# Fitting a nanobody to a Pseudonocardiaceae regulatory protein

How can a binder grip a surface built largely from short side chains? On this regulatory protein from Pseudonocardiaceae, the site combined strands bearing valine, isoleucine, alanine and glycine with several polar and charged residues. A nanobody had to cover the nonpolar groups without burying the polar ones unpaired. All structures and binding effects described here came from computation rather than measurement.

Target sequence: MATIKVDITGTRYTVGAAPRPKNDMDGRQRTDRQTGTPLFTTQLVKVDAEGAEILTITTPGAPQVEQGAEVRPVGLVAIPWQQGQRAGVAFKADRIEPAHAQASKAS

Starting nanobody: EVQLVESGGGLVQPGGSLTLSCAASGFSIRGHLLAWYRQAPGKKRELVAFILNDIFGRYMDSVKGRFTISRDNAKNSVYLQMNSLRAEDTAVYYCAATHLATLERSWGQGTLVTVSS

Each mutant was built on and compared with the best design so far, called the reference. CDR1, CDR2 and CDR3 denote the nanobody's variable loops.

## 1. F56→H/T98→I

In the starting binder, F56 of CDR2 lay against target G68, and T98 of CDR3 against target I54. The predicted consequence for complex formation was a large loss. The mutant could not be placed reliably, and neither swap could be blamed individually.

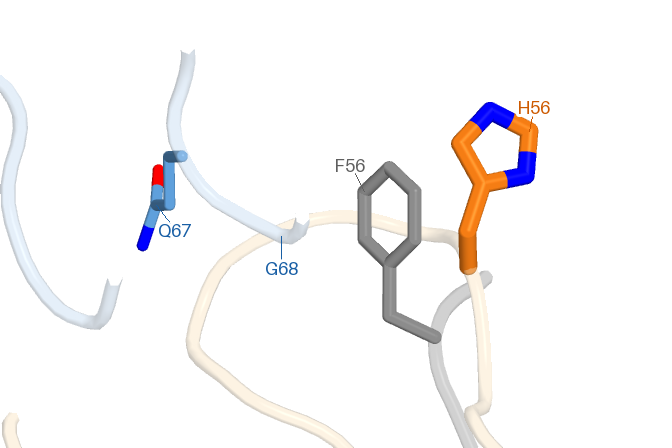
F56→H near target Q67 and G68, with the old side chain gray, the new one orange and target residues blue. Dashes in these pictures mark polar contacts in a single prediction; some don't hold up in repeat predictions, and the text doesn't count them.

## 2. F50→I/R105→L

Binder F50, in CDR2, covered target V45 and V47, while R105, in CDR3, hydrogen-bonded to the target's A52 backbone and paired with its E53. Predicted affinity was sharply lowered. No dependable complex emerged; reduced nonpolar coverage, lost polar bonds or both may have been responsible.

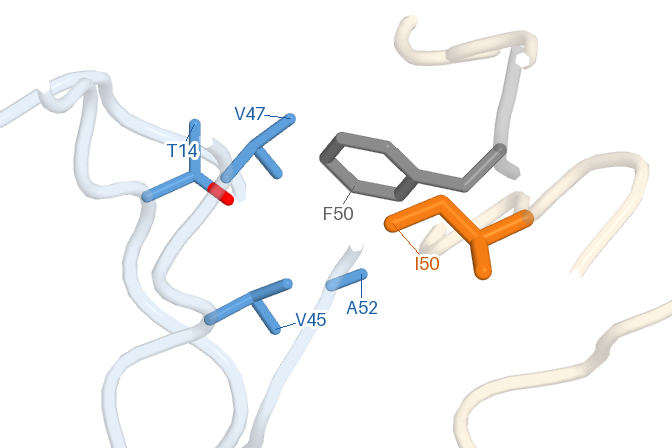
F50→I beside target T14, V45, V47 and A52.

## 3. L33→P

Binder L33, in CDR1, rested on target V45. The prediction put binding far down and left the pose uncertain. Proline restricts the backbone and lacks an amide hydrogen, so it may have distorted the fold besides removing leucine's contact.

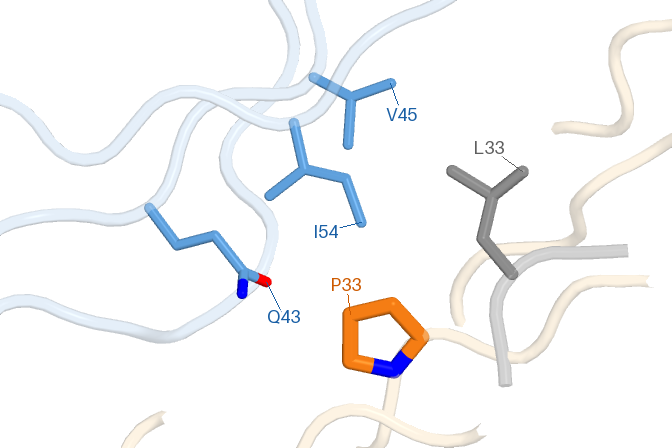
L33→P near target Q43, V45 and I54.

## 4. L33→F/F50→Y

Both swaps enlarged binder residues that touched target V45, with F50 also reaching target V47. Weaker binding was computed, without a trustworthy pose. The space over the valines may have been too tight for the added bulk.

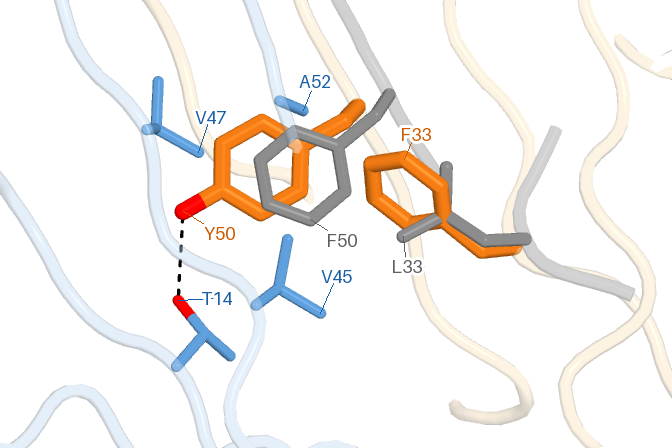
L33→F/F50→Y with target T14, V45, V47 and A52.

## 5. L100→F

Binder L100, in CDR3, hydrogen-bonded through its backbone to target Q43. The swap brought a predicted gain in complex formation, and this mutant became the reference. F100 kept the bond and reached target I54, while binder M60 gained contact with target V47. The larger ring probably buried more nonpolar surface.

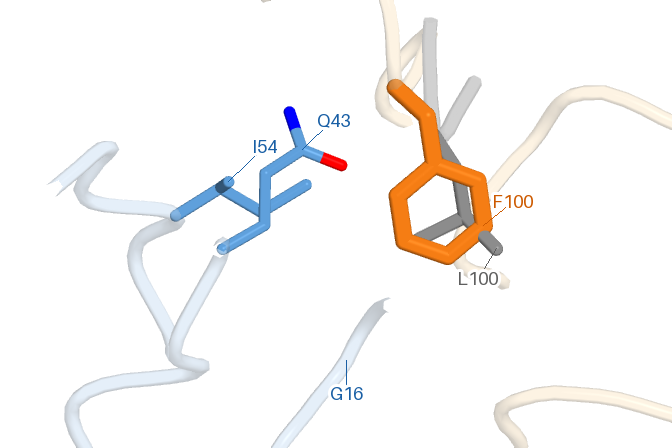
L100→F among target G16, Q43 and I54.

## 6. L103→I/R105→G

In CDR3, L103 leaned on target I54 and R105 bonded to the target's A52 backbone. Relative to the reference, modelled affinity fell steeply. No convincing arrangement was found. Altered branching, loss of the arginine side chain or glycine's flexibility could each have unsettled the loop.

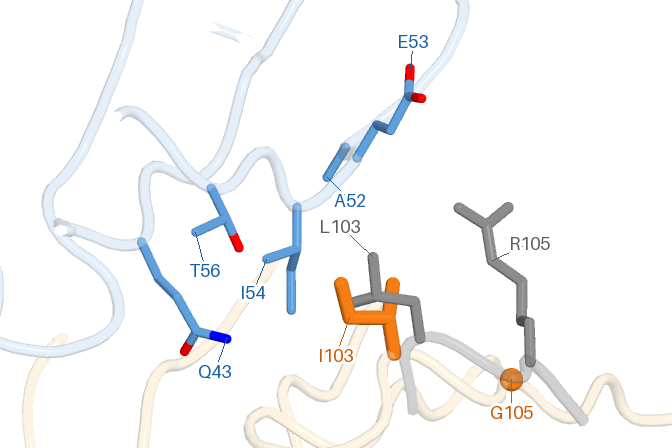
L103→I/R105→G near target A52, E53 and I54.

## 7. F50→E

An acid replaced the binder ring covering target V45 and V47. Predicted binding was down by a wide margin. The geometry was unresolved, but burying a carboxylate against valines would likely cost hydration without supplying a partner for the charge.

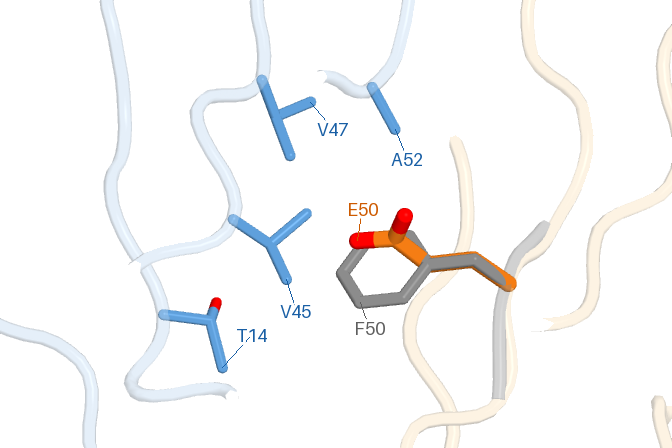
F50→E, laid onto the reference pose, with target T14, V45, V47 and A52.

## 8. T98→Y/F100→N

Both CDR3 residues touched target I54, and F100 also bonded to target Q43. The calculation gave much weaker binding and no credible pose. Tyrosine may have crowded the isoleucine, or asparagine may have left it uncovered.

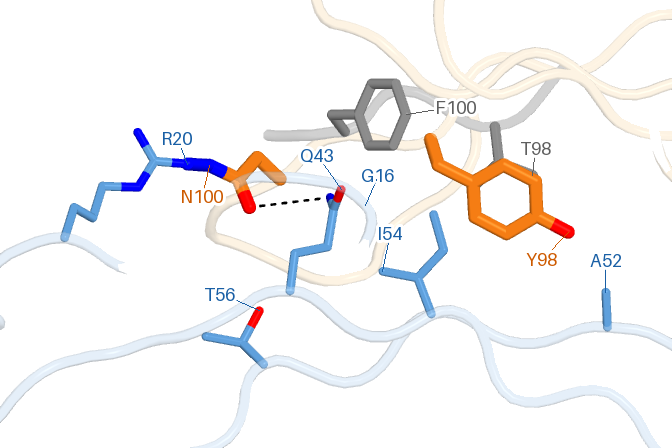
T98→Y/F100→N around target G16, Q43, A52 and I54.

## 9. D54→N/F56→T

In CDR2, D54 had no consistent target partner, whereas F56 lay against target Q67 and G68. Complex formation was predicted to improve, and both swaps were carried forward. Binder N54 still lacked a partner and T56 only grazed target G68, but F100 gained contact with target G16. Removing a negative charge or a bulky ring may have helped, though the contacts did not show which.

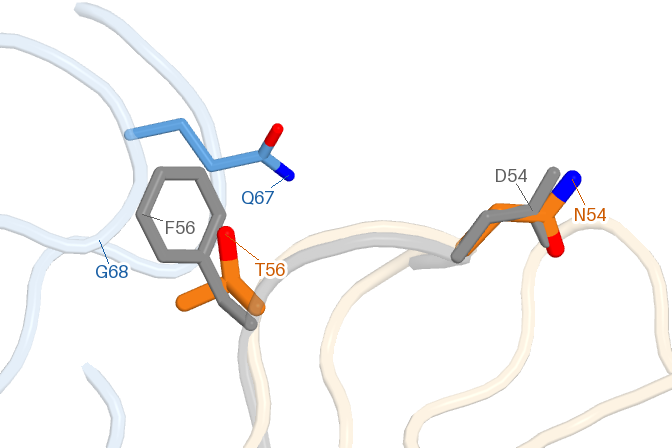
D54→N/F56→T beside target Q67 and G68.

## 10. H99→S

Binder H99, in CDR3, made only glancing contact with target I54. Predicted affinity was raised, so S99 joined the reference. Serine's contact was equally marginal, but binder F100 now pressed on target Q43, and binder R58 lost its packing against target G68. The benefit was probably indirect, perhaps through the shape of CDR3.

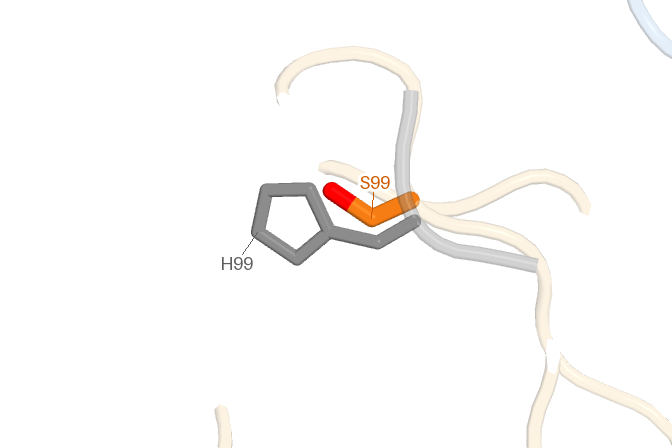
H99→S, with no target residue close enough to draw.

## 11. L52→Y/R58→T

In CDR2, L52 touched target G16 and Q67, and R58 hydrogen-bonded to the target's G68 backbone. The prediction had binding down. Y52 bonded to target T14 and the V15 backbone and contacted target V15, G16 and V45, while T58 found no steady partner. Binder L47 and M60 both left target V47. These losses apparently outweighed the added contacts.

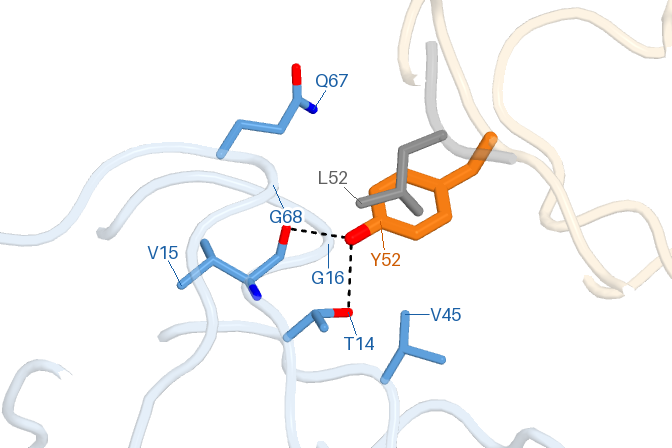
L52→Y among target T14, V15, G16 and V45.

## 12. N53→T/R105→K

Binder N53, in CDR2, brushed target Q67, and binder R105 bonded to the target's A52 backbone. Computed binding was essentially unaltered, so the reference stayed. T53 remained peripheral, while K105 kept the bond and added a salt bridge to target E53; binder L47 and M60 lost contact with target V47. Lysine seemed an adequate substitute for arginine.

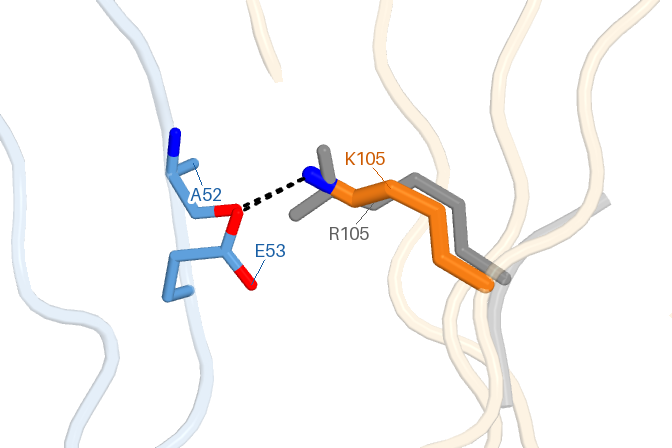
R105→K beside target A52 and E53.

## 13. I55→H/S99→M

Binder I55, in CDR2, made no lasting target contact, and binder S99 scarcely reached target I54. The modelled consequence for complex formation was a gain, and both swaps were kept. Neither new residue held a steady contact, but binder N54 now lay against target Q67 and hydrogen-bonded to it. Either swap may have helped by shifting a loop.

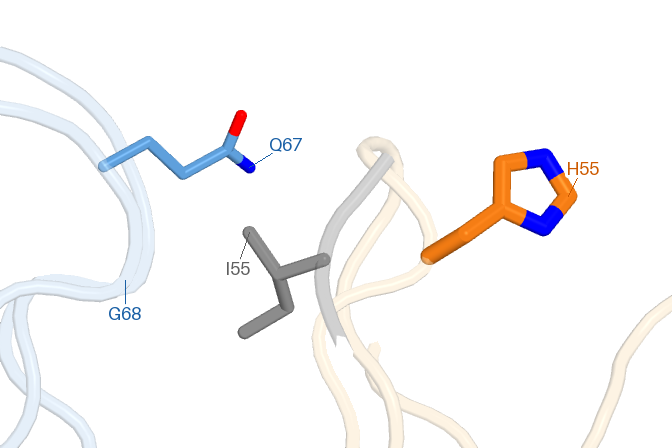
I55→H near target Q67 and G68.

## 14. L52→Y

Binder L52, resting on target G16, was now swapped alone. Predicted affinity was greatly lowered. Y52 hydrogen-bonded to target T14 and touched target G16, Q67 and G68. Although other contacts also formed, binder L47 and M60 again left target V47, and binder F50 left target T14. The larger ring probably pushed the nanobody into a poorer fit.

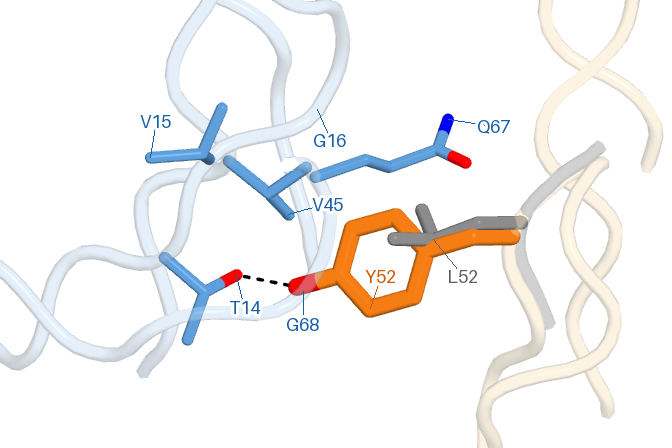
L52→Y with target T14, G16, Q67 and G68.

## 15. L52→W/R105→I

These swaps replaced the binder's leucine over target G16 and its arginine bonded to the target's A52 backbone. Modelled binding was far down, with no reliable placement. Tryptophan plausibly shared tyrosine's size problem, and isoleucine's side chain could not donate a hydrogen bond, but the effects were not separable.

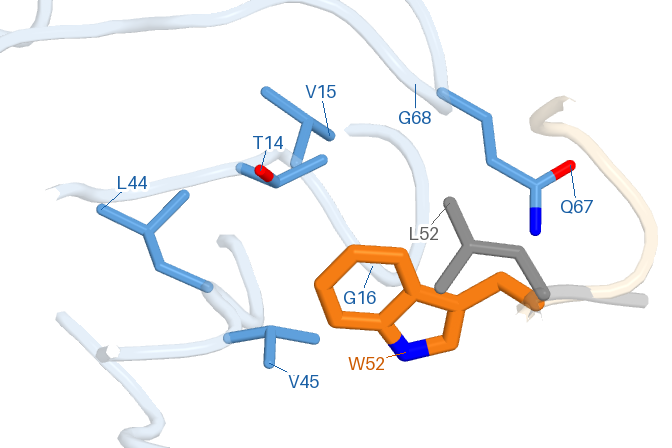
L52→W, laid onto the reference pose, near target T14, V15, G16 and V45.

## 16. T56→I/R105→K

Binder T56 by now sat against target G68, and binder R105 still bonded to the target's A52 backbone. Computed binding was about the same, and neither swap was retained. Both contacts survived, and binder N53 gained a hydrogen bond to target Q67. The replacements apparently did much the same work as the originals.

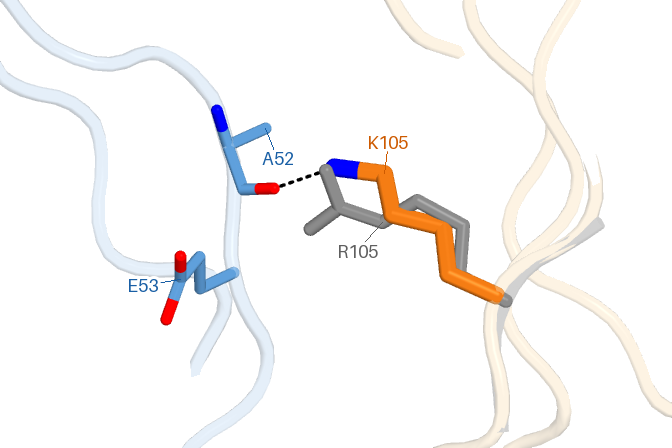
R105→K next to target A52 and E53.

## The resulting design

The best design was mutant 13, which differed from the start by D54→N/I55→H/F56→T/H99→M/L100→F. It was predicted to bind far better than the starting nanobody, through a confidently modelled interface.

Final nanobody: EVQLVESGGGLVQPGGSLTLSCAASGFSIRGHLLAWYRQAPGKKRELVAFILNNHTGRYMDSVKGRFTISRDNAKNSVYLQMNSLRAEDTAVYYCAATMFATLERSWGQGTLVTVSS

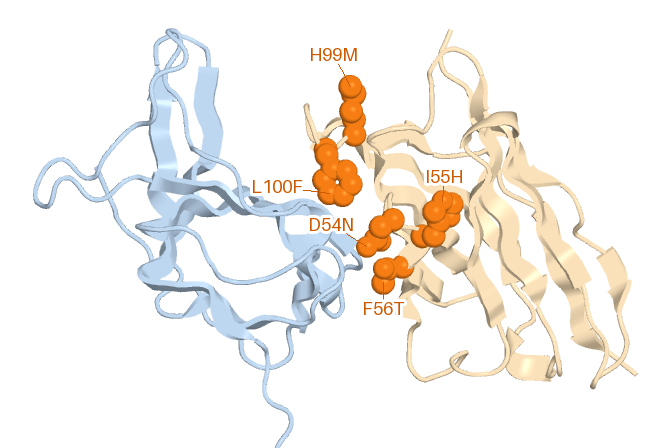
The final complex, with the target pale blue, the binder pale orange and side chains that differ from the start as orange spheres.

## What this target wants from a binder

The predictions favored a closely fitted nonpolar cover over target V45, V47 and I54. Binder L33, L47 and an aromatic F50 covered the valines, while L33, T98, F100 and L103 surrounded the isoleucine. Size preferences were local: phenylalanine outperformed leucine at binder position 100, but leucine outperformed tyrosine at position 52, over target G16.

Polar contacts bordered this core. Binder Y37 and R105 bonded to the target's A52 backbone, binder R58 to its G68 backbone and E70, and binder N54 to its Q67. Binder position 105 appeared to suit a long, positive side chain, although it was never varied alone. Position 56 needed no ring, and position 99 mattered despite having little contact.

The predictions argued against proline at binder position 33, an acid at 50 and large rings at 52. Paired swaps also cast doubt on extra bulk at 98 and on removing the charge at 105. New hydrogen bonds did not ensure better predicted binding when the surrounding packing shifted to make room for them.